The target is a plasmid stabilization protein from Alphaproteobacteria.

Target sequence: MTYTVIFSFEARMDLADLFDYLAEKAGEDFAQAYIRKIIDHCHRFDMFPRRGTLRDDIEPGLRLVGYRRRATIAFRVEEHTVTIARILYGGKSLGGPDDAEEDDDLL

Starting nanobody binder, numbered sequentially along the chain: QVQLVESGGGLVQPGRSLRLSCAASGYTYFFFLMAWYRQAPGKQRELVASIFGKDQTYYADSVKGRFTISRDNGKNTVYLQMNSLKPEDTAVYYCNVNRNRYWGQGTQVTVSS

Folding the sequences together gives this model.
């Protein structure tokens, strides 16, 4: 069974904001490549989408999965649809001192 | 550097149609969110329609059912088909890419008897 992957309005805005952030921090070429890749990654949820950590404590049915250690994809799986709810980026890593180089770790 | 060029605006009678086009030139970007905004004199610019990726669309309630946004897959061109035009649709229409990044110069649409 193949699911239809859609991006919520909020997730589309998150991606635009992330583009702006990455373009400022690392240049537009990097930002373009990153956004293209994370969007492509989300579209692969069309098969076997029940992955990541279920976080019913935040919202019923919400799932979280990491992307390249810096981003979190929040999504829900329904009968025929995967809805990308949010794309969250940044902040300090939970990995401790080895993540202290914030610019390098964030990119 | 990205440049957005709108075309297709003009003066038309109520009930008629117009088709706006926006072509990007210059450096090639991945354009993942393309949109049309409009601004009437003395009013704030408002989102009219957007298309995310290939075909995930959004429409303001005031235009839903009358306007259709589309894009050429593999090209950096976005379109707005405007049917059943009303005087309230009179505005400068702006092409936008990636929300906060790239704006066109605008094209005037005037709907008047």
């Amino acid at each position: 069974m193949t699911y239809t992957v859609i991006f919520s309005f909020e997730a589309r805005m998150d991606l635009a904001d992330l583009f702006d952030y990455l373009a400022e921090k690392a240049g537009e070429d990097f930002a373009q490549a990153y956004i293209r890749k994370i969007i492509d990654h989300c579209h692969r949820f069309d098969m076997f989408p029940r992955r990541g950590t279920l976080r019913d404590d935040i919202e019923p049915g919400l799932r979280l999965v990491g992307y390249r250690r810096r981003a979190t994809i929040a999504f829900r799986v329904e009968e025929h649809t995967v809805t990308i709810a949010r794309i969250l980026y940044g902040g300090k890593s939970l990995g401790g001192p080895d993540d202290a180089e914030e610019d390098d770790d964030l990119l | 550097q990205v440049q957005l060029v709108e075309s297709g605006g003009g003066l038309v009678q109520p009930g008629r149609s117009l088709r706006l086009s926006c072509a990007a030139s210059g450096y090639t970007y991945f354009f993942f969110l393309m949109a049309w905004y409009r601004q009437a004199p003395g009013k704030q610019r408002e989102l009219v329609a957007s298309i995310f990726g290939k075909d995930q669309t959004y429409y303001a309630d005031s235009v839903k059912g009358r306007f259709t946004i589309s894009r050429d897959n593999g090209k950096n061109t976005v379109y707005l088909q405007m049917n059943s035009l009303k005087p309230e649709d009179t505005a400068v229409y702006y092409c936008n890419v990636n929300r906060n990044r790239y704006w066109g110069q605008g094209t005037q649409v005037t709907v008047s008897s």

All structures and binding effects described here are computed predictions; none has been measured.

True or false: Asn100Lys, in the binder's CDR3, would boost predicted affinity for the target.

Prediction: True, affinity goes up. Asn100 only grazes target Asp20, and lysine does the same, so the contacts do not explain the gain. A positive charge may suit the acidic surface around target Asp17 and Asp20. This variant becomes the template, the design on which further replacements are made.

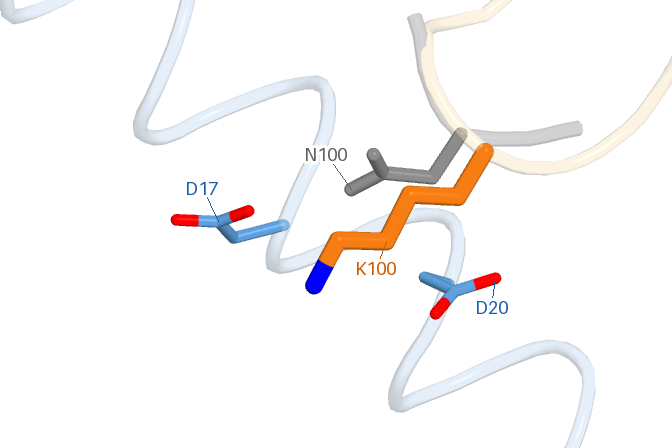
Asn100Lys near target Asp17 and Asp20, with the old side chain gray, the new one orange and target residues blue. The close-ups each come from a single predicted structure, whose polar contacts are dashed; the text counts only contacts that most of the models share.

Would ordering Asn98Asp, in CDR3, give me a better predicted binder than I have now?

Prediction: No, a far worse binder. Asn98 rests against target Phe19, whereas the variant has no reliable bound structure. Aspartate is almost the same shape as asparagine, so the likely problem is a negative charge beside a hydrophobic ring. The template keeps Asn98.

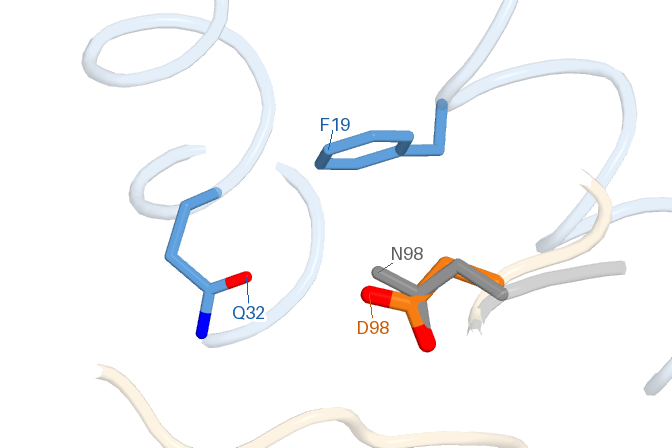
Asn98Asp with target Phe19 and Gln32.

Is predicted binding gained or reduced with Phe52Asp, in CDR2?

Prediction: Greatly reduced. Phe52 nestles among target Phe7, Arg12, Leu15 and Ile39; with aspartate, the binder cannot be placed with confidence. Despite the nearby arginine, this mostly hydrophobic patch seems to prefer a phenyl ring to a short acid. The template is unchanged.

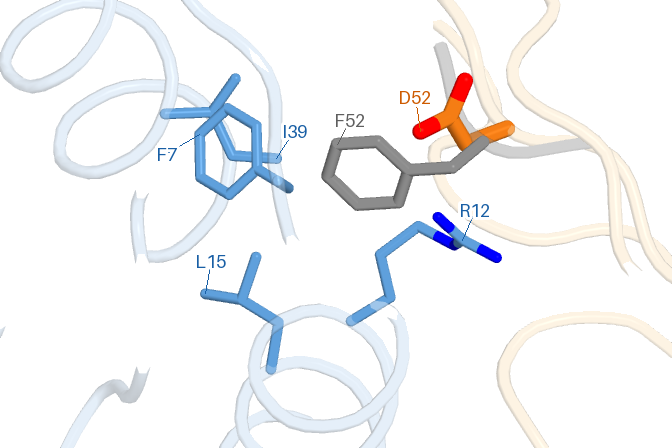
Phe52Asp with target Phe7, Arg12, Leu15 and Ile39.

True or false: Tyr27Met/Tyr102Thr, in CDR1 and CDR3, would raise the computed affinity.

Prediction: False; affinity falls sharply. In the template, Tyr27 only brushes target Asp29, while Tyr102 lies against target Glu28 and hydrogen bonds to it. Neither new residue keeps a steady contact.

Elsewhere, binder Tyr29 picks up a hydrogen bond to target Glu28, but CDR2 loses hydrogen bonds to target Val5 and Arg12 and its contact with Phe9. Losing Tyr102 looks the likelier cause, though the replacements are not separated. Neither is kept.

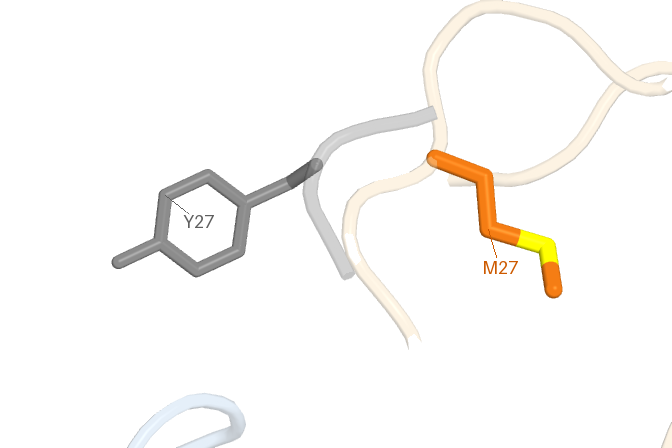
Tyr27Met, with the old binder laid onto the new pose and no target residue near enough to draw.

Would ordering Phe32Leu/Arg101Phe, in CDR1 and CDR3, give me a better predicted binder?

Prediction: No, a much worse one. Phe32 covers target Leu15, Ala16, Phe19, Ile35 and Ile39. Arg101 touches target Phe19 and forms salt bridges with Asp20 and Glu28. The variant yields no trustworthy complex. Leucine may underfill the hydrophobic patch, and phenylalanine may sit poorly among acids, but their shares of the loss are unknown. The template stands.

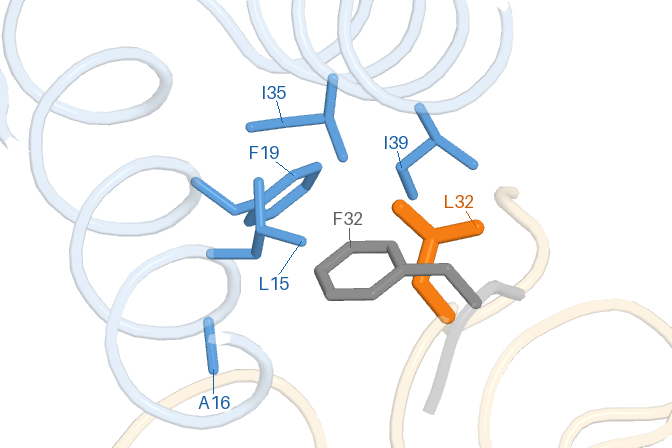
Phe32Leu with target Leu15, Ala16, Phe19, Ile35 and Ile39.

Is modelled binding gained or reduced with Phe30Gln/Phe52Asp, in CDR1 and CDR2?

Prediction: Reduced, by a wide margin. Phe30 lies along target Ile35, Arg36 and Ile39, next to the patch that binder Phe52 occupies. With both rings exchanged for polar groups, no dependable binding arrangement emerges. Phe52Asp does this alone, so the variant says little about glutamine at position 30. Both phenylalanines stay.

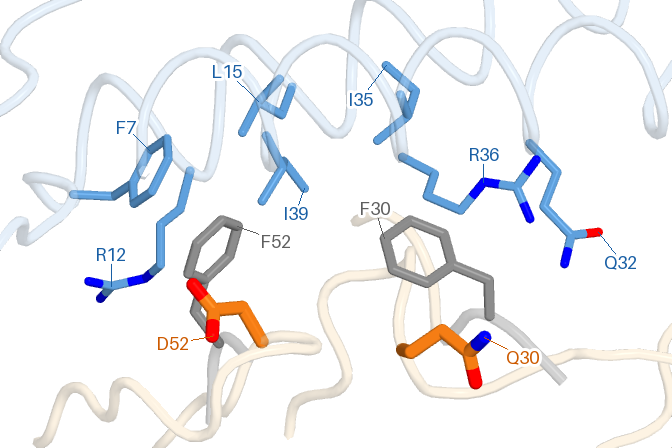
Phe30Gln/Phe52Asp with target Phe7, Arg12, Leu15, Ile35, Arg36 and Ile39.

True or false: Phe52Ser would boost the binder's predicted affinity.

Prediction: False; affinity drops steeply. The ring's contacts with target Phe7, Arg12, Leu15 and Ile39 give way to an uncertain placement of the whole binder. Serine is uncharged, which suggests that losing the phenyl ring is costly even without aspartate's charge. The template retains Phe52.

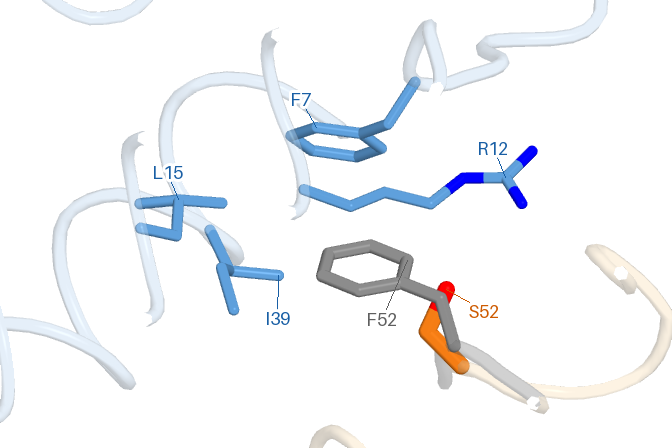
Phe52Ser laid onto the template's pose, with target Phe7, Arg12, Leu15 and Ile39.

Would ordering Gly53Leu/Gln56Met, both in CDR2, give me a better predicted binder than the template?

Prediction: Yes, a better binder. Gly53 has no lasting contact, whereas leucine reaches target Ile39, which binder Phe32 stops touching. Gln56 meets target Ile6 and hydrogen bonds to the backbone of Val5 and Phe7; methionine gives up those bonds and lies against Ile6 and Phe7. Binder Lys100 also gains a salt bridge to target Asp17.

Covering more hydrophobic surface plausibly outweighs the lost hydrogen bonds, though neither replacement can be credited alone. Both join Lys100 in the template.

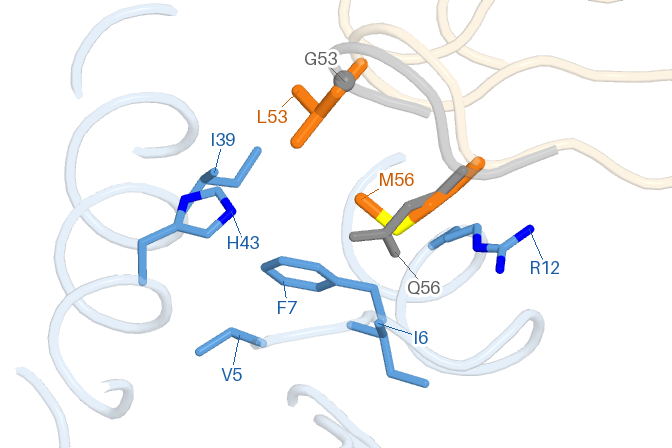
Gly53Leu/Gln56Met with target Val5, Ile6, Phe7, Arg12, Ile39 and His43.

Is computed binding gained or reduced with Tyr27Leu, in CDR1?

Prediction: Neither; it is about the same. Tyrosine's glancing contact with target Asp29 disappears, and binder Arg99 gains a contact with target Ala16. Position 27 appears peripheral, which adds to the suspicion that Tyr102Thr drives the loss in Tyr27Met/Tyr102Thr. The template keeps Tyr27.

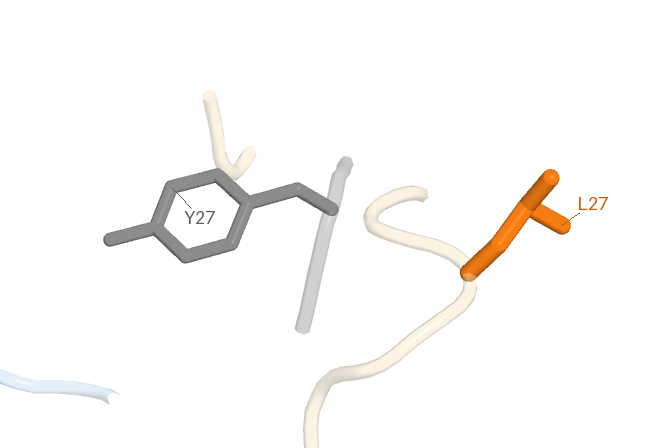
Tyr27Leu, with the old binder laid onto the new pose and no target residue within drawing range.

True or false: Phe52Trp would increase the modelled affinity.

Prediction: False; affinity goes down a long way. In this template, Phe52 contacts target Phe7, Arg12 and Leu15. Tryptophan keeps these and adds Ile39, which binder Phe32 also regains. However, binder Leu47 loses target Phe9, and binder Arg101 no longer lies against target Asp20. The larger ring may shift the binder out of its fit, so extra local contact need not help. The replacement is dropped.

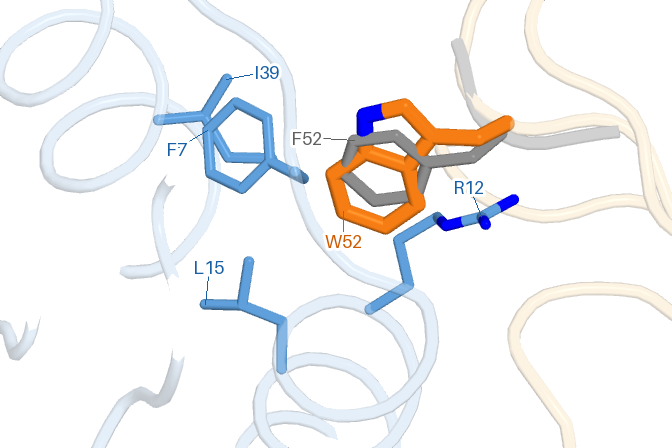
Phe52Trp with target Phe7, Arg12, Leu15 and Ile39.

Would ordering Phe52Met/Tyr102Phe, in CDR2 and CDR3, give me a better predicted binder?

Prediction: No, a far poorer one. The template has Phe52 against target Phe7, Arg12 and Leu15, and Tyr102 against target Phe19 with a hydrogen bond to Glu28. The variant finds no convincing position on the target. Methionine lacks the flat, rigid ring and phenylalanine lacks the hydroxyl; either loss, or both, could be responsible. Neither replacement is carried forward.

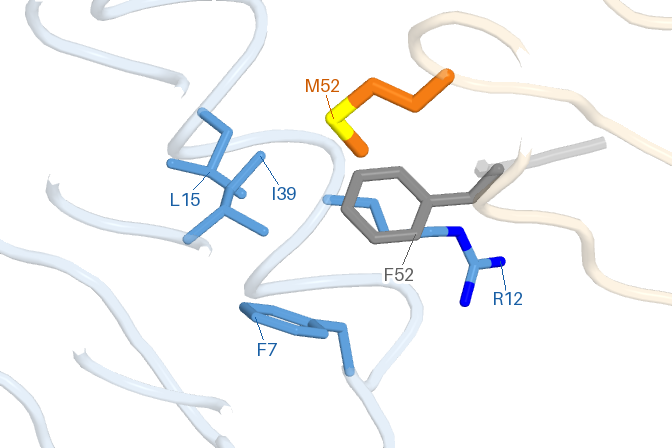
Phe52Met with target Phe7, Arg12, Leu15 and Ile39.

Is predicted binding gained or reduced with Phe52Glu?

Prediction: Heavily reduced. Glutamate reaches farther than aspartate and could in principle pair with target Arg12, yet the complex is again too uncertain to show contacts. An acid probably cannot stand in for the ring against target Phe7 and Leu15. The template is unchanged.

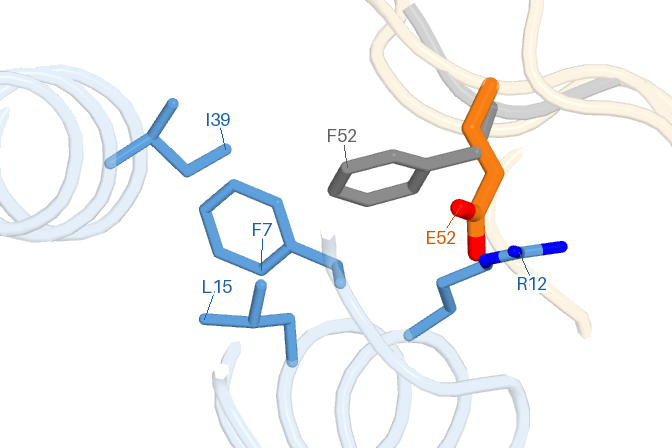
Phe52Glu laid onto the template's pose, with target Phe7, Arg12, Leu15 and Ile39.

True or false: Tyr58Arg/Arg99Asn, in CDR2 and CDR3, would boost the expected affinity.

Prediction: False; affinity is much lower. Arginine at 58 still meets target Phe9, as tyrosine does. Arg99 rests on target Met13 and forms a salt bridge with Asp17, whereas asparagine only skims Met13, Ala16 and Asp20.

Binder Lys100 also loses its bridge to target Asp17, and binder Leu47 and Arg101 come away from target Phe9 and Phe19, respectively. This widespread loosening may explain the result, but it cannot be assigned to one replacement. The template stands.

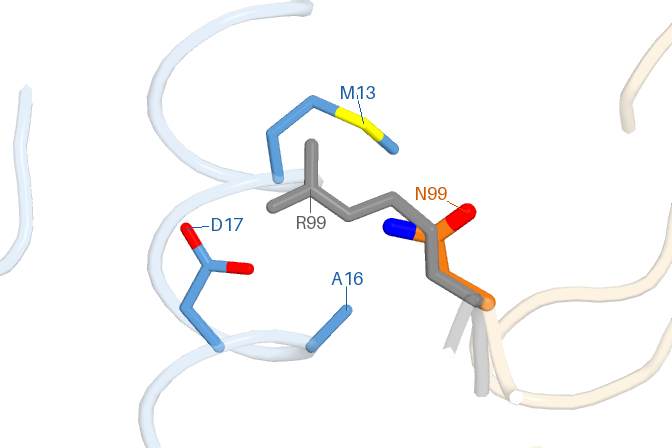
Arg99Asn with target Met13, Ala16 and Asp17.

Would ordering Thr28Ile/Arg99Gly, in CDR1 and CDR3, give me a better predicted binder than I have now?

Prediction: Yes, a better one. Thr28 hardly reaches target Gln32, while isoleucine settles against it. Glycine gives up arginine's contacts with target Met13 and Asp17 and only brushes Ala16, Phe19 and Asp20.

Backbone hydrogen bonds appear from binder Tyr29 to target Gln32 and from binder Lys100 to target Asp20, and binder Phe32 regains target Ile39. Binder Arg101 loses target Phe19 and its salt bridge to Asp20. Isoleucine's bulk or glycine's flexibility may help the loops seat more closely, but their effects are not separated. Both enter the template.

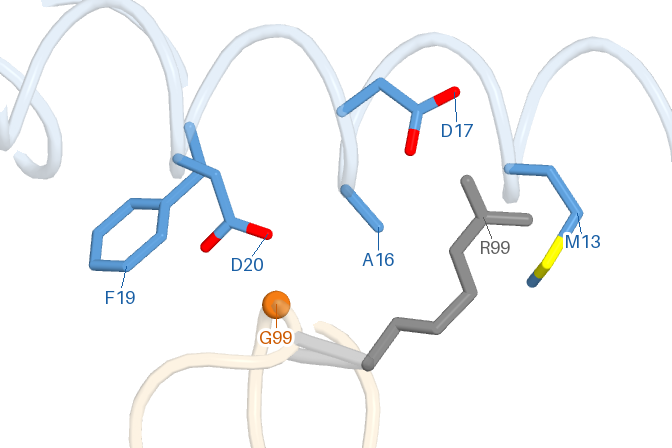
Arg99Gly with target Met13, Ala16, Asp17, Phe19 and Asp20.

Is modelled binding gained or reduced with Arg101Lys, in CDR3?

Prediction: Reduced. Arg101 now lies against target Asp20 and Ala23 and forms a salt bridge with Glu28. Lysine carries the same charge but holds no steady contact, suggesting that positive charge alone is not what suits this position. The template keeps arginine.

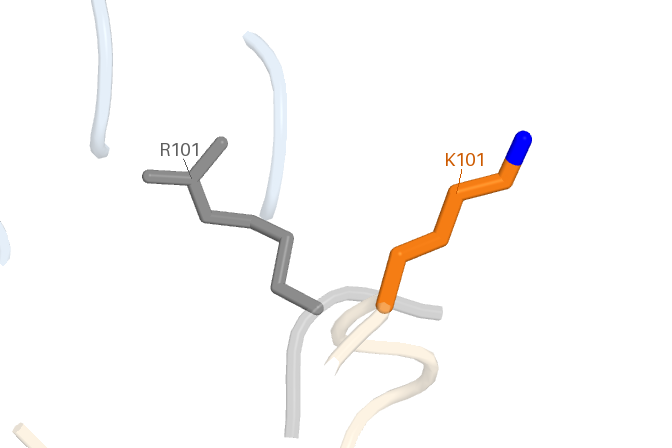
Arg101Lys, with the old binder laid onto the new pose and no target residue close enough to show.

True or false: Tyr58Phe/Arg101Asn, in CDR2 and CDR3, would raise the predicted affinity.

Prediction: False; affinity stays roughly level. Phenylalanine preserves the contact with target Phe9, so the tyrosine hydroxyl seems dispensable. Asparagine loses arginine's contacts with target Ala23 and Glu28 and merely grazes Asp20. The contacts do not explain why this is tolerated when lysine is not: the salt bridge may be optional, or Tyr58Phe may offset its loss. Neither replacement is adopted.

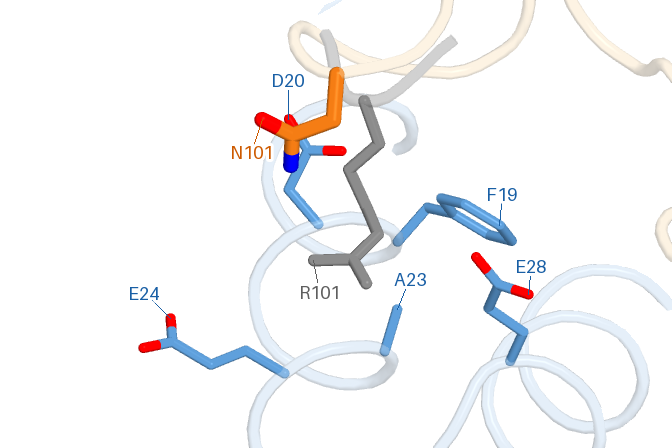
Arg101Asn with target Phe19, Asp20, Ala23, Glu24 and Glu28.

The best design overall is Thr28Ile/Gly53Leu/Gln56Met/Arg99Gly/Asn100Lys. It is predicted to bind far better than the starting nanobody, and its interface is modelled with confidence.

Final sequence: QVQLVESGGGLVQPGRSLRLSCAASGYIYFFFLMAWYRQAPGKQRELVASIFLKDMTYYADSVKGRFTISRDNGKNTVYLQMNSLKPEDTAVYYCNVNGKRYWGQGTQVTVSS

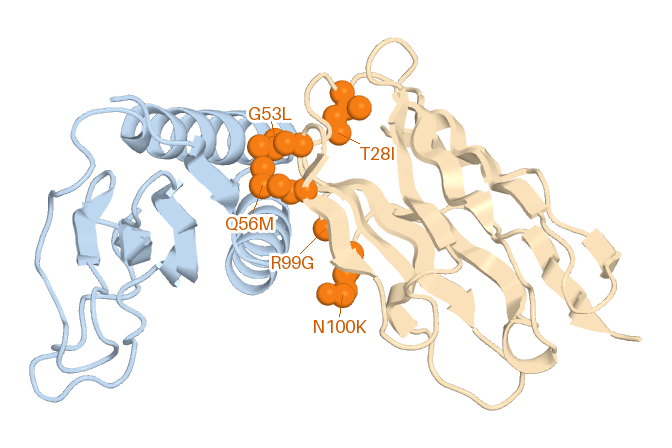
The whole final complex, with the target pale blue, the binder pale orange and side chains that differ from the start as orange spheres.

The predictions favor a binder that covers the target's hydrophobic face with aromatic rings. Binder Phe30, Phe32 and Phe52 together span target Phe7, Leu15, Phe19, Ile35 and Ile39. The evidence is firmest for phenylalanine at 52, where acidic, small and larger side chains all sharply reduce predicted binding; positions 30 and 32 are tested only in pairs.

Around this core, the predictions favor nonpolar side chains: Leu53 with Met56, against target Ile39, Ile6 and Phe7, and Ile28 against target Gln32, accompanied by Gly99. Tyrosine or phenylalanine at binder position 58 appears to suit target Phe9. In CDR3, they favor neutral Asn98 beside target Phe19, Lys100 near target Asp20, and probably Tyr102 hydrogen bonding to target Glu28. Arginine is preferred to lysine at 101, although asparagine is tolerated alongside Phe58.

The predictions argue against replacing Phe52, placing acids against the hydrophobic face, and assuming that a chemically similar residue is a safe substitute.